The target is a DUF2241 domain-containing protein, possibly just one domain of it. Its binding site is built mostly from strands and loops, with hydrophobic side chains flanked by charged ones.

Target sequence: MSQLVGHPGELSLAKLLATLTATLHPALYVFAVVRDDESKLPPWSKVQMLFREADSEGVTVILTQEDAEASGLEYCFPCRKITLDVTSSLDAVGFIAVVATRLAAHGMGVNPISGFYHDHLFVPQGREEDAMRIIAELAEEKRKETGLQG

The starting design is an 82-residue helical minibinder: MSPAEEKLEEYRELLKGGPFSIFVALVDMNFKFRGLIEGDPELSRLMDEAKKASDEKNWEKVRSRMYQAIDLALEIIRKQQQ

This is the structural model for those sequences.
Amino acid sequence: MSQLVGHPGELSLAKLLATLTATLHPALYVFAVVRDDESKLPPWSKVQMLFREADSEGVTVILTQEDAEASGLEYCFPCRKITLDVTSSLDAVGFIAVVATRLAAHGMGVNPISGFYHDHLFVPQGREEDAMRIIAELAEEKRKETGLQG
Amino acid sequence: MSPAEEKLEEYRELLKGGPFSIFVALVDMNFKFRGLIEGDPELSRLMDEAKKASDEKNWEKVRSRMYQAIDLALEIIRKQQQ
Repeated sequence: MSQLVGHPGELSLAKLLATLTATLHPALYVFAVVRDDESKLPPWSKVQMLFREADSEGVTVILTQEDAEASGLEYCFPCRKITLDVTSSLDAVGFIAVVATRLAAHGMGVNPISGFYHDHLFVPQGREEDAMRIIAELAEEKRKETGLQG
Repeated sequence: MSPAEEKLEEYRELLKGGPFSIFVALVDMNFKFRGLIEGDPELSRLMDEAKKASDEKNWEKVRSRMYQAIDLALEIIRKQQQ
């Protein structure tokens, strides 16, 4: 039996957005540079995301500010993690793109990250409550548009 | 071939390097293949052993387990494409 259990392919994006909920994580995250220096490699479990660029001297990772400091890493861009709860399978690009676009319309630049199970947003520190409010408003707006009870 | 198979082969090349390259392969595979890993008990076991070895800075053991994990992941993916 295949592990690819089908979700209704006929669910509209609007209906999936109408059921959207989000979790704001308490930690303060940063973007840090990990270079070819074994003594500064953080524990694998502390890294939230890793970006590799072909002609750079290192990689960019997202981890807590505390963990970046513990590993002696250079870092910037304090941010907060929001996990988006998805009630049905949908192409992460289409789903998370709608949310990121709404946040951008309110002047908020975010770093969206799609995992196999969940989509995440890394929003600037200080904007996390606005982000959570905007996400909730989007879901309510879509509930009204699709006739789901608000 | 498929983007997933290409990514797995990229990890194999990274594993030829030193601790930094091995670290990159370990972390990136854990993120990009989390669903596959969690869905196969043997793949999960191999990755867990690699992760534990990484915390112990036993990079040769990380490399060994990651090679096995990549081989198994490729086998699983190729069967799903049929």

Binder helix 2 supplies most of the starting interface, laying F20, F23, V24, V27 and F31 across a target surface that includes V34, L41, W44, V47, L50 and V59. All structures and binding outcomes here come from computation rather than measurement. Each round changes the parent, meaning the best design so far, and the changes carry forward only if they outrank it.

In round 1, F23L strongly disfavors predicted binding. Binder F23 rests against target L41 and P42, and with leucine there the complex cannot be modelled reliably. The position probably needs a larger, aromatic side chain.

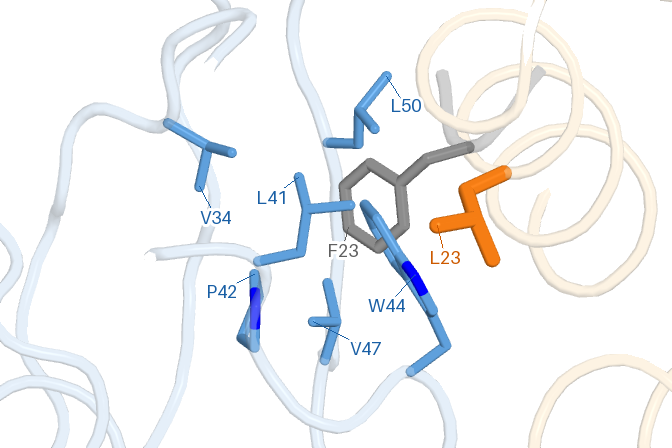
F23L near target V34, L41, P42, W44, V47 and L50, with the old side chain in gray, the new one in orange and target residues in blue. Dashes in these pictures mark polar contacts in a single prediction; only those that persist from model to model count as bonds in the text.

In round 2, V27R sharply lowers predicted affinity. Binder V27 sits among target W44, V47 and L50, while the arginine variant finds no convincing placement. Burying a long, charged side chain in this nonpolar patch is the likely cost.

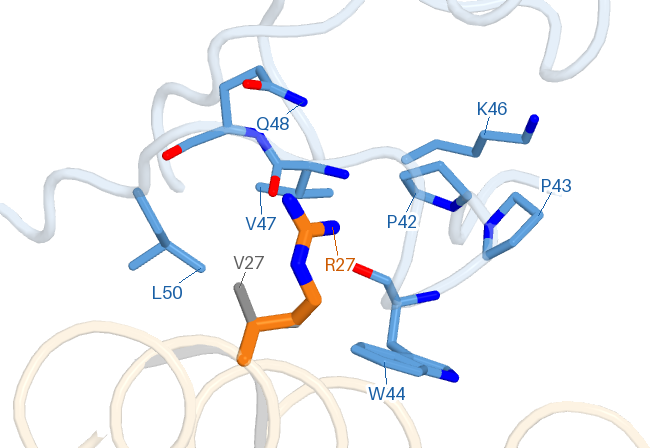
V27R laid onto the parent's pose, near target W44, V47 and L50.

Round 3's S21Q/R34Q form is predicted to perform better than the parent. Binder S21 has no consistent partner, whereas the longer Q21 reaches target D36 with a hydrogen bond. Binder position 34 shifts from target Y117 to F116, and binder D55 gains a hydrogen bond to target W44. The new bonds may help, though neither change can be credited alone. Both carry forward.

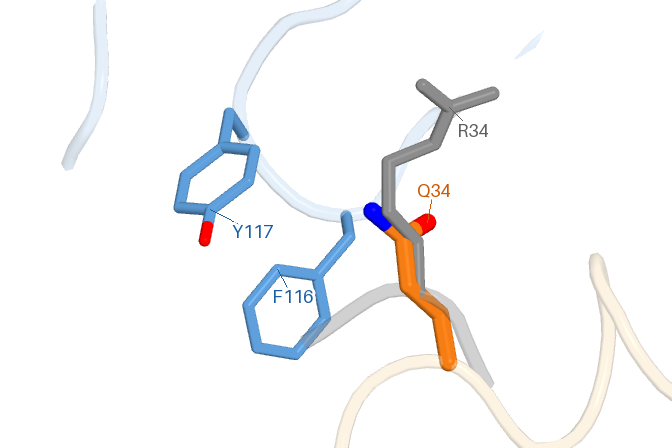
R34Q beside target F116 and Y117.

Variant L26K/V27M, in round 4, shows a loss in computed affinity. Binder K26 leans on target W44, which L26 only grazes, and M27 keeps the valine's partners, target W44, V47 and L50. Binder F23 and D28 gain contacts, but D55 loses its hydrogen bond. Methionine may be too long here, or lysine a poor substitute for leucine; the pair does not separate these explanations.

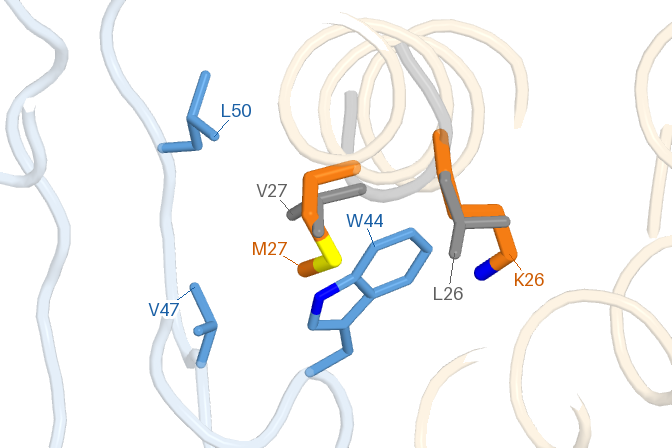
L26K/V27M beside target W44, V47 and L50.

Introduced in round 5, L14Y impairs modelled binding. Binder L14 hardly reaches target R52, while tyrosine lies against it and forms a hydrogen bond. However, binder V24 moves from target R52 to L50, and the bond from binder Q21 to target D36 disappears. These shifts may outweigh both the new contact and the separation of binder K7 from the like-charged R52.

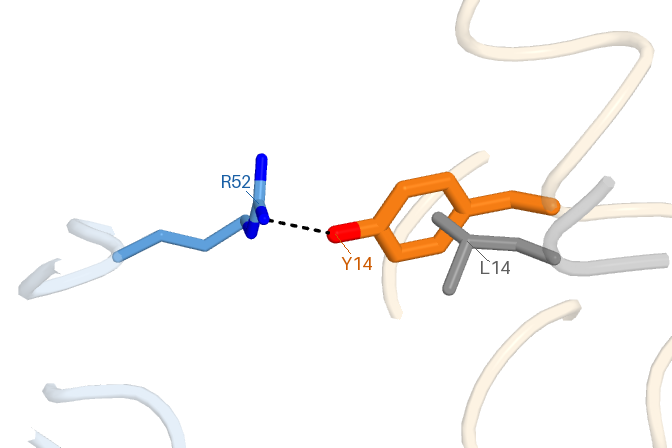
L14Y beside target R52.

In round 6, D55M in binder helix 3 favors predicted binding. The aspartate's hydrogen bond to target W44 gives way to methionine packing against that residue. A flexible, nonpolar side chain plausibly suits the broad indole ring, at least in this parent. M55 carries forward.

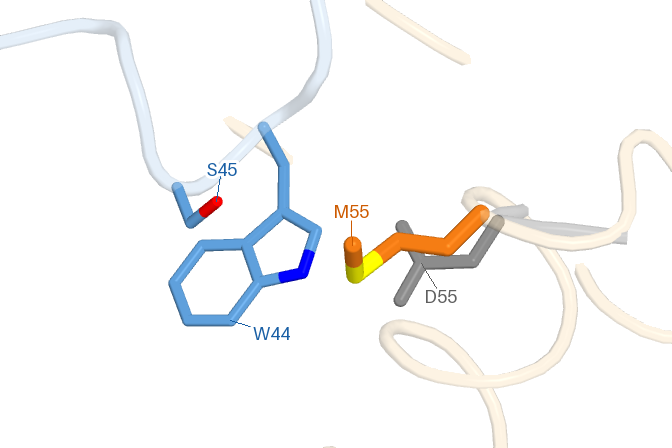
D55M beside target W44 and S45.

In round 7, F23W/Q34F raises predicted affinity. Binder W23 keeps the phenylalanine's contacts with target L41 and P42, extends to V34, V47, L50 and V59, and hydrogen bonds to the P42 backbone. Tryptophan offers both a larger ring system and an NH donor that phenylalanine lacks. Binder F34 spans target F116 and Y117, where Q34 meets only F116, while the binder's own E38 loses touch with Y117. Better filling of the hydrophobic patch is a likely contributor, though the changes are tested together. Both join the parent.

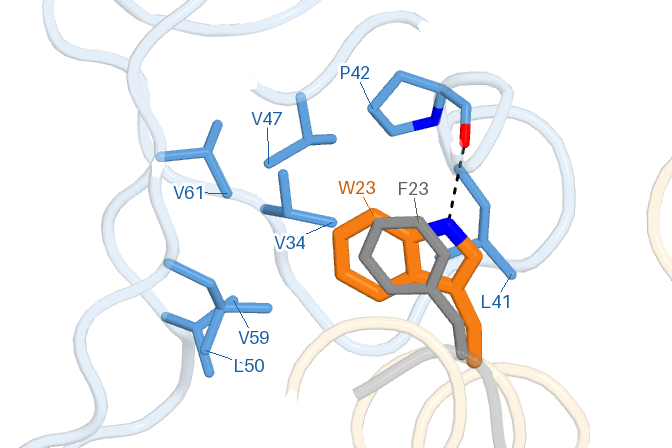
F23W among target V34, L41, P42, V47, L50, V59 and V61.

Round 8's P19Y form is predicted to perform far worse than the parent. Binder P19 rests on target E38. Tyrosine spreads over target D36, D37, E38 and L41, hydrogen bonding to D36 and the E38 backbone, and binder L14 and N30 also gain contacts. Yet binder Q21 loses target D36, and binder W23 loses target V59. The bulky ring may disturb its neighbors' fit, or proline may be needed to shape the start of helix 2.

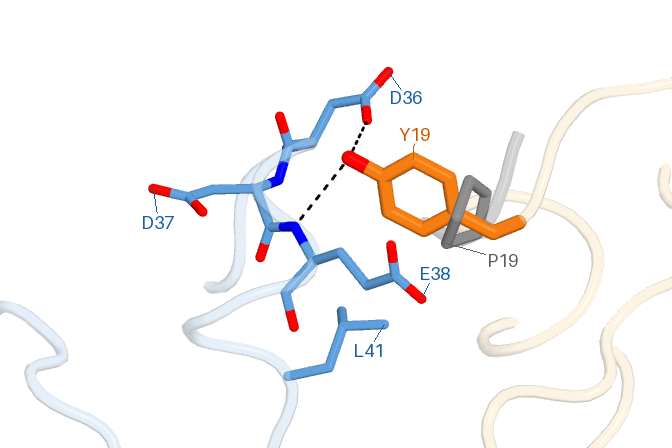
P19Y beside target D36, D37, E38 and L41.

Variant F34I, in round 9, shows essentially no change in computed affinity. Isoleucine keeps the contact with target F116 and gives up Y117, which suggests that reaching Y117 adds little. The parent retains F34.

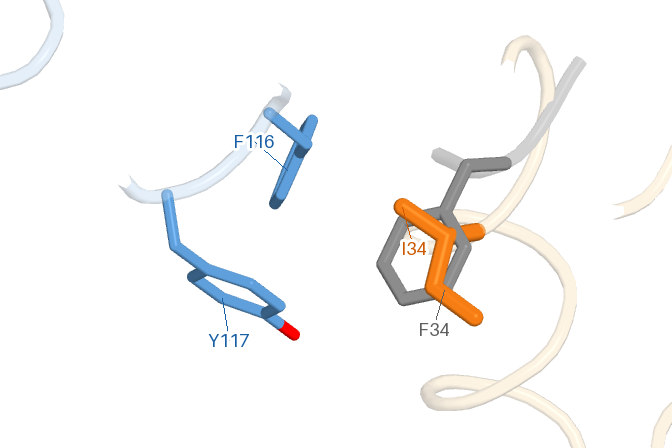
F34I beside target F116 and Y117.

Introduced in round 10, K51F/W59H impairs modelled binding. Binder F51 lies against target W44, as the lysine does, and adds a backbone hydrogen bond. Binder H59 preserves the tryptophan's hydrogen bond to target E38, but its smaller ring rests on E38 instead of L41. Losing that nonpolar contact may matter, although either change could be responsible.

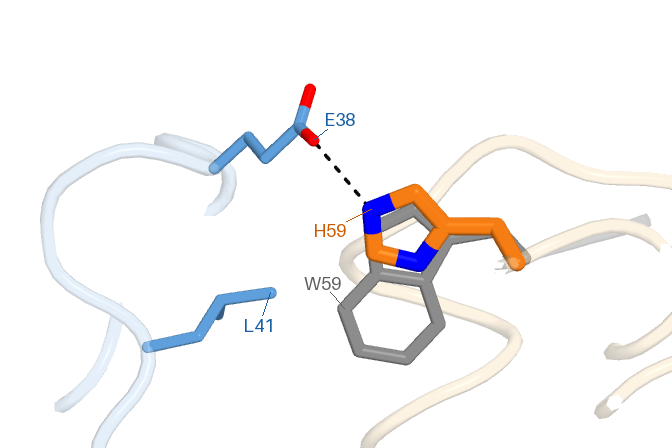
W59H beside target E38 and L41.

In round 11, F20Y/G35P has a neutral influence on predicted binding. Binder Y20 holds on to target V34, R35, D36 and L41 but lets go of G58 and V59. Binder P35 settles against target F116, which glycine scarcely meets. The effects may be small or may cancel, and neither change is kept.

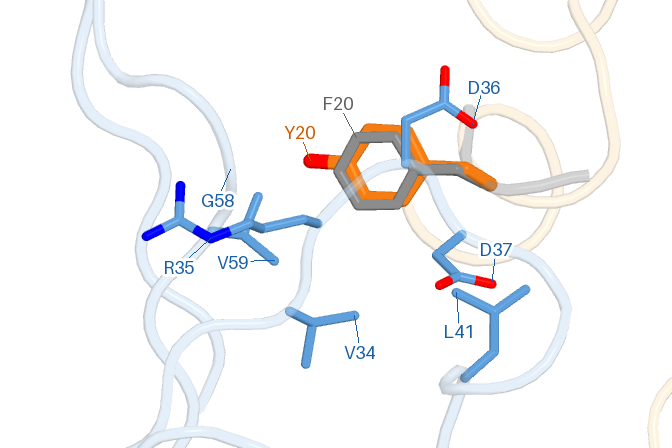
F20Y among target V34, R35, D36, D37, L41, G58 and V59.

In round 12, M55D leaves predicted affinity about unchanged. Binder M55 covers target P43 and W44, whereas aspartate only brushes them. This reverses round 6 without a matching loss, so methionine may matter less once F23W/Q34F is present; the contacts do not show why. M55 stays.

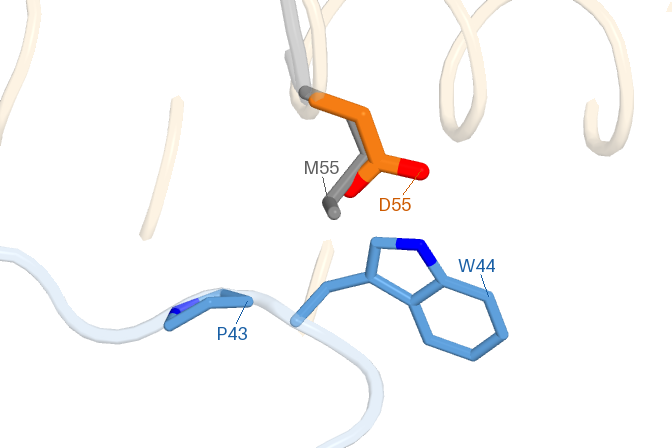
M55D beside target P43 and W44.

Round 13's E10R/Q21R form is predicted to perform on a par with the parent. The salt bridge from binder E10 to target R52 and the hydrogen bond from binder Q21 to target D36 both vanish, and neither arginine finds a lasting partner. Target R52 also parts from binder V24 and from the like-charged K7. These polar links appear dispensable, perhaps because water competes for them. The parent is unchanged.

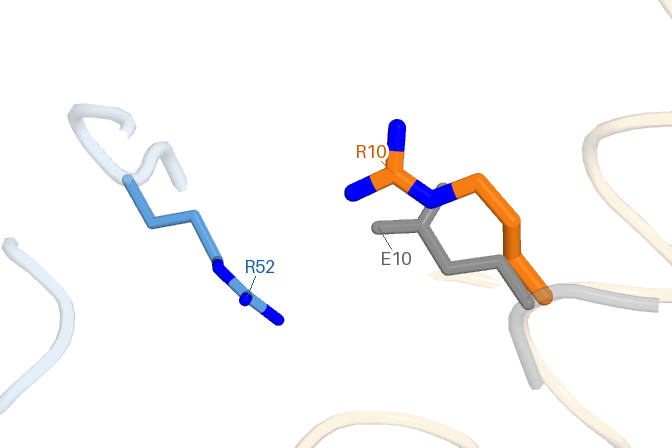
E10R beside target R52.

Variant L14Y/F20D, in round 14, shows a large loss in computed affinity. In the parent, binder L14 only skims target R52, but F20 nestles among target V34, R35, D36, L41, G58 and V59. The variant yields no dependable bound structure. L14Y alone is less damaging in an earlier parent, so F20D probably adds to the harm by removing a ring and placing negative charge near target D36.

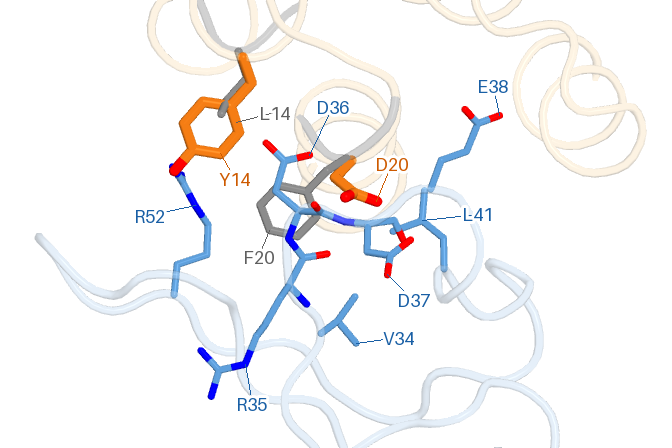
L14Y/F20D laid onto the parent's pose, near target V34, R35, D36, L41 and R52.

Introduced in round 15, K51V severely impairs modelled binding. Valine touches target W44 as lysine does, and binder N30 now meets it too. However, binder M55 loses target P43 and W44, and binder F20 loses target L41. Since round 12 tolerates weaker contact at position 55, these losses do not fully explain the drop. Valine's β-branched shape may also unsettle helix 3.

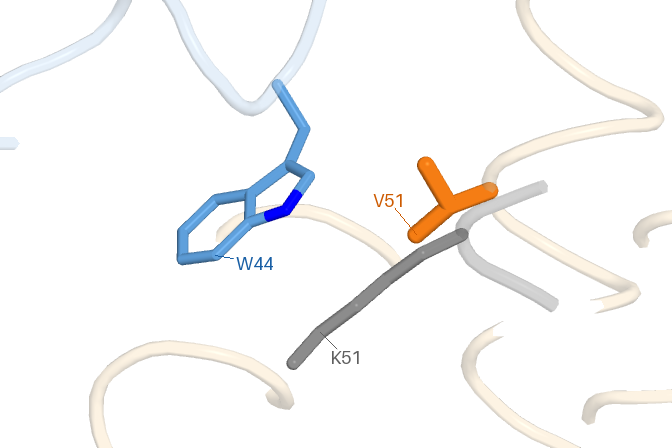
K51V beside target W44.

In round 16, F31L/F34V is neutral for predicted binding. Binder L31 keeps target Q48 and M49 but no longer reaches V47, and binder V34 keeps target F116 without Y117. Binder N30 picks up target W44. Smaller hydrophobic side chains seem sufficient at this end of helix 2, though the parent keeps both phenylalanines.

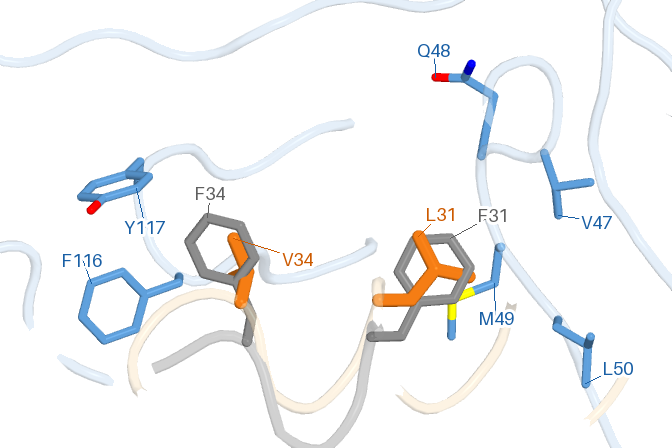
F31L/F34V beside target V47, Q48, M49, L50, F116 and Y117.

In round 17, K51W/W59Y greatly lowers predicted affinity. In the parent, binder K51 lies along target W44, while binder W59 touches target L41 and hydrogen bonds to target E38. The variant cannot be placed with confidence. Crowding at W44 or poorer coverage of L41 could be responsible, but neither is tested separately.

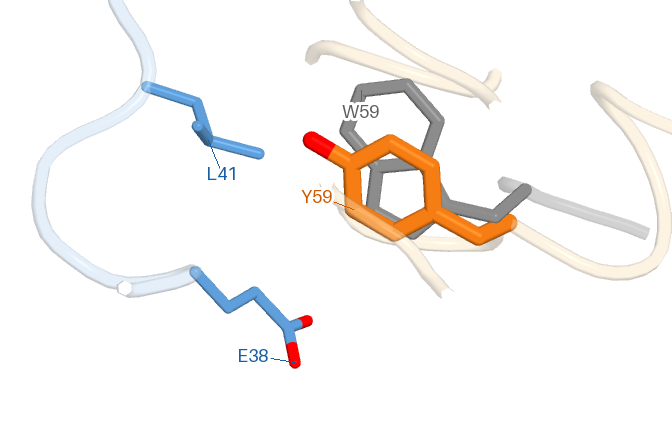
W59Y beside target E38 and L41.

The best design overall is the one from round 7, which differs from the start by S21Q/F23W/R34F/D55M. It is predicted to bind far better than the starting design, and its interface is modelled with confidence.

Final sequence: MSPAEEKLEEYRELLKGGPFQIWVALVDMNFKFFGLIEGDPELSRLMDEAKKASMEKNWEKVRSRMYQAIDLALEIIRKQQQ

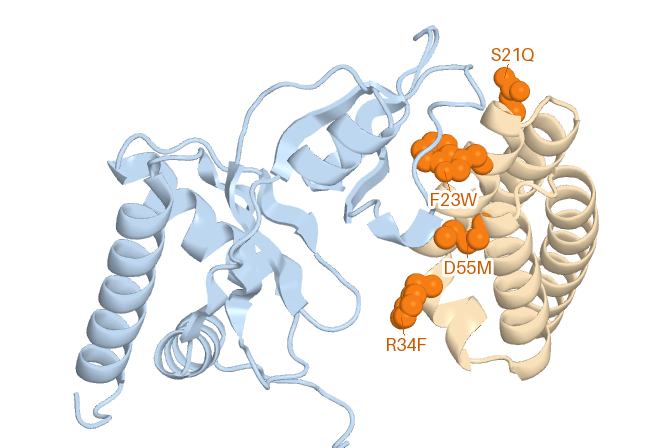
The whole final complex, with the target in pale blue, the binder in pale orange and side chains that differ from the start as orange spheres.

For this target, the predictions favor a hydrophobic face on binder helix 2, centered on positions 20, 23 and 27. Position 20 suits an aromatic ring against target V34 and the adjoining loop. Position 23 suits a large aromatic, with tryptophan in the best design spanning the nonpolar patch and bonding to the target P42 backbone. Position 27 suits a compact valine against target W44, V47 and L50. Around this core, the predictions favor keeping binder P19, K51 beside target W44, and W59 beside target E38 and L41, although W59 is never changed alone.

There is more freedom elsewhere on the binder. Positions 31 and 34 accept smaller hydrophobic residues, methionine at 55 helps in one parent and matters little in another, and the polar contacts of 10 and 21 can be given up together. The predictions argue against charge at 20 or 27, leucine at 23, tyrosine at 14 or 19, and valine at 51. They also caution against adding a contact at the expense of the surrounding fit.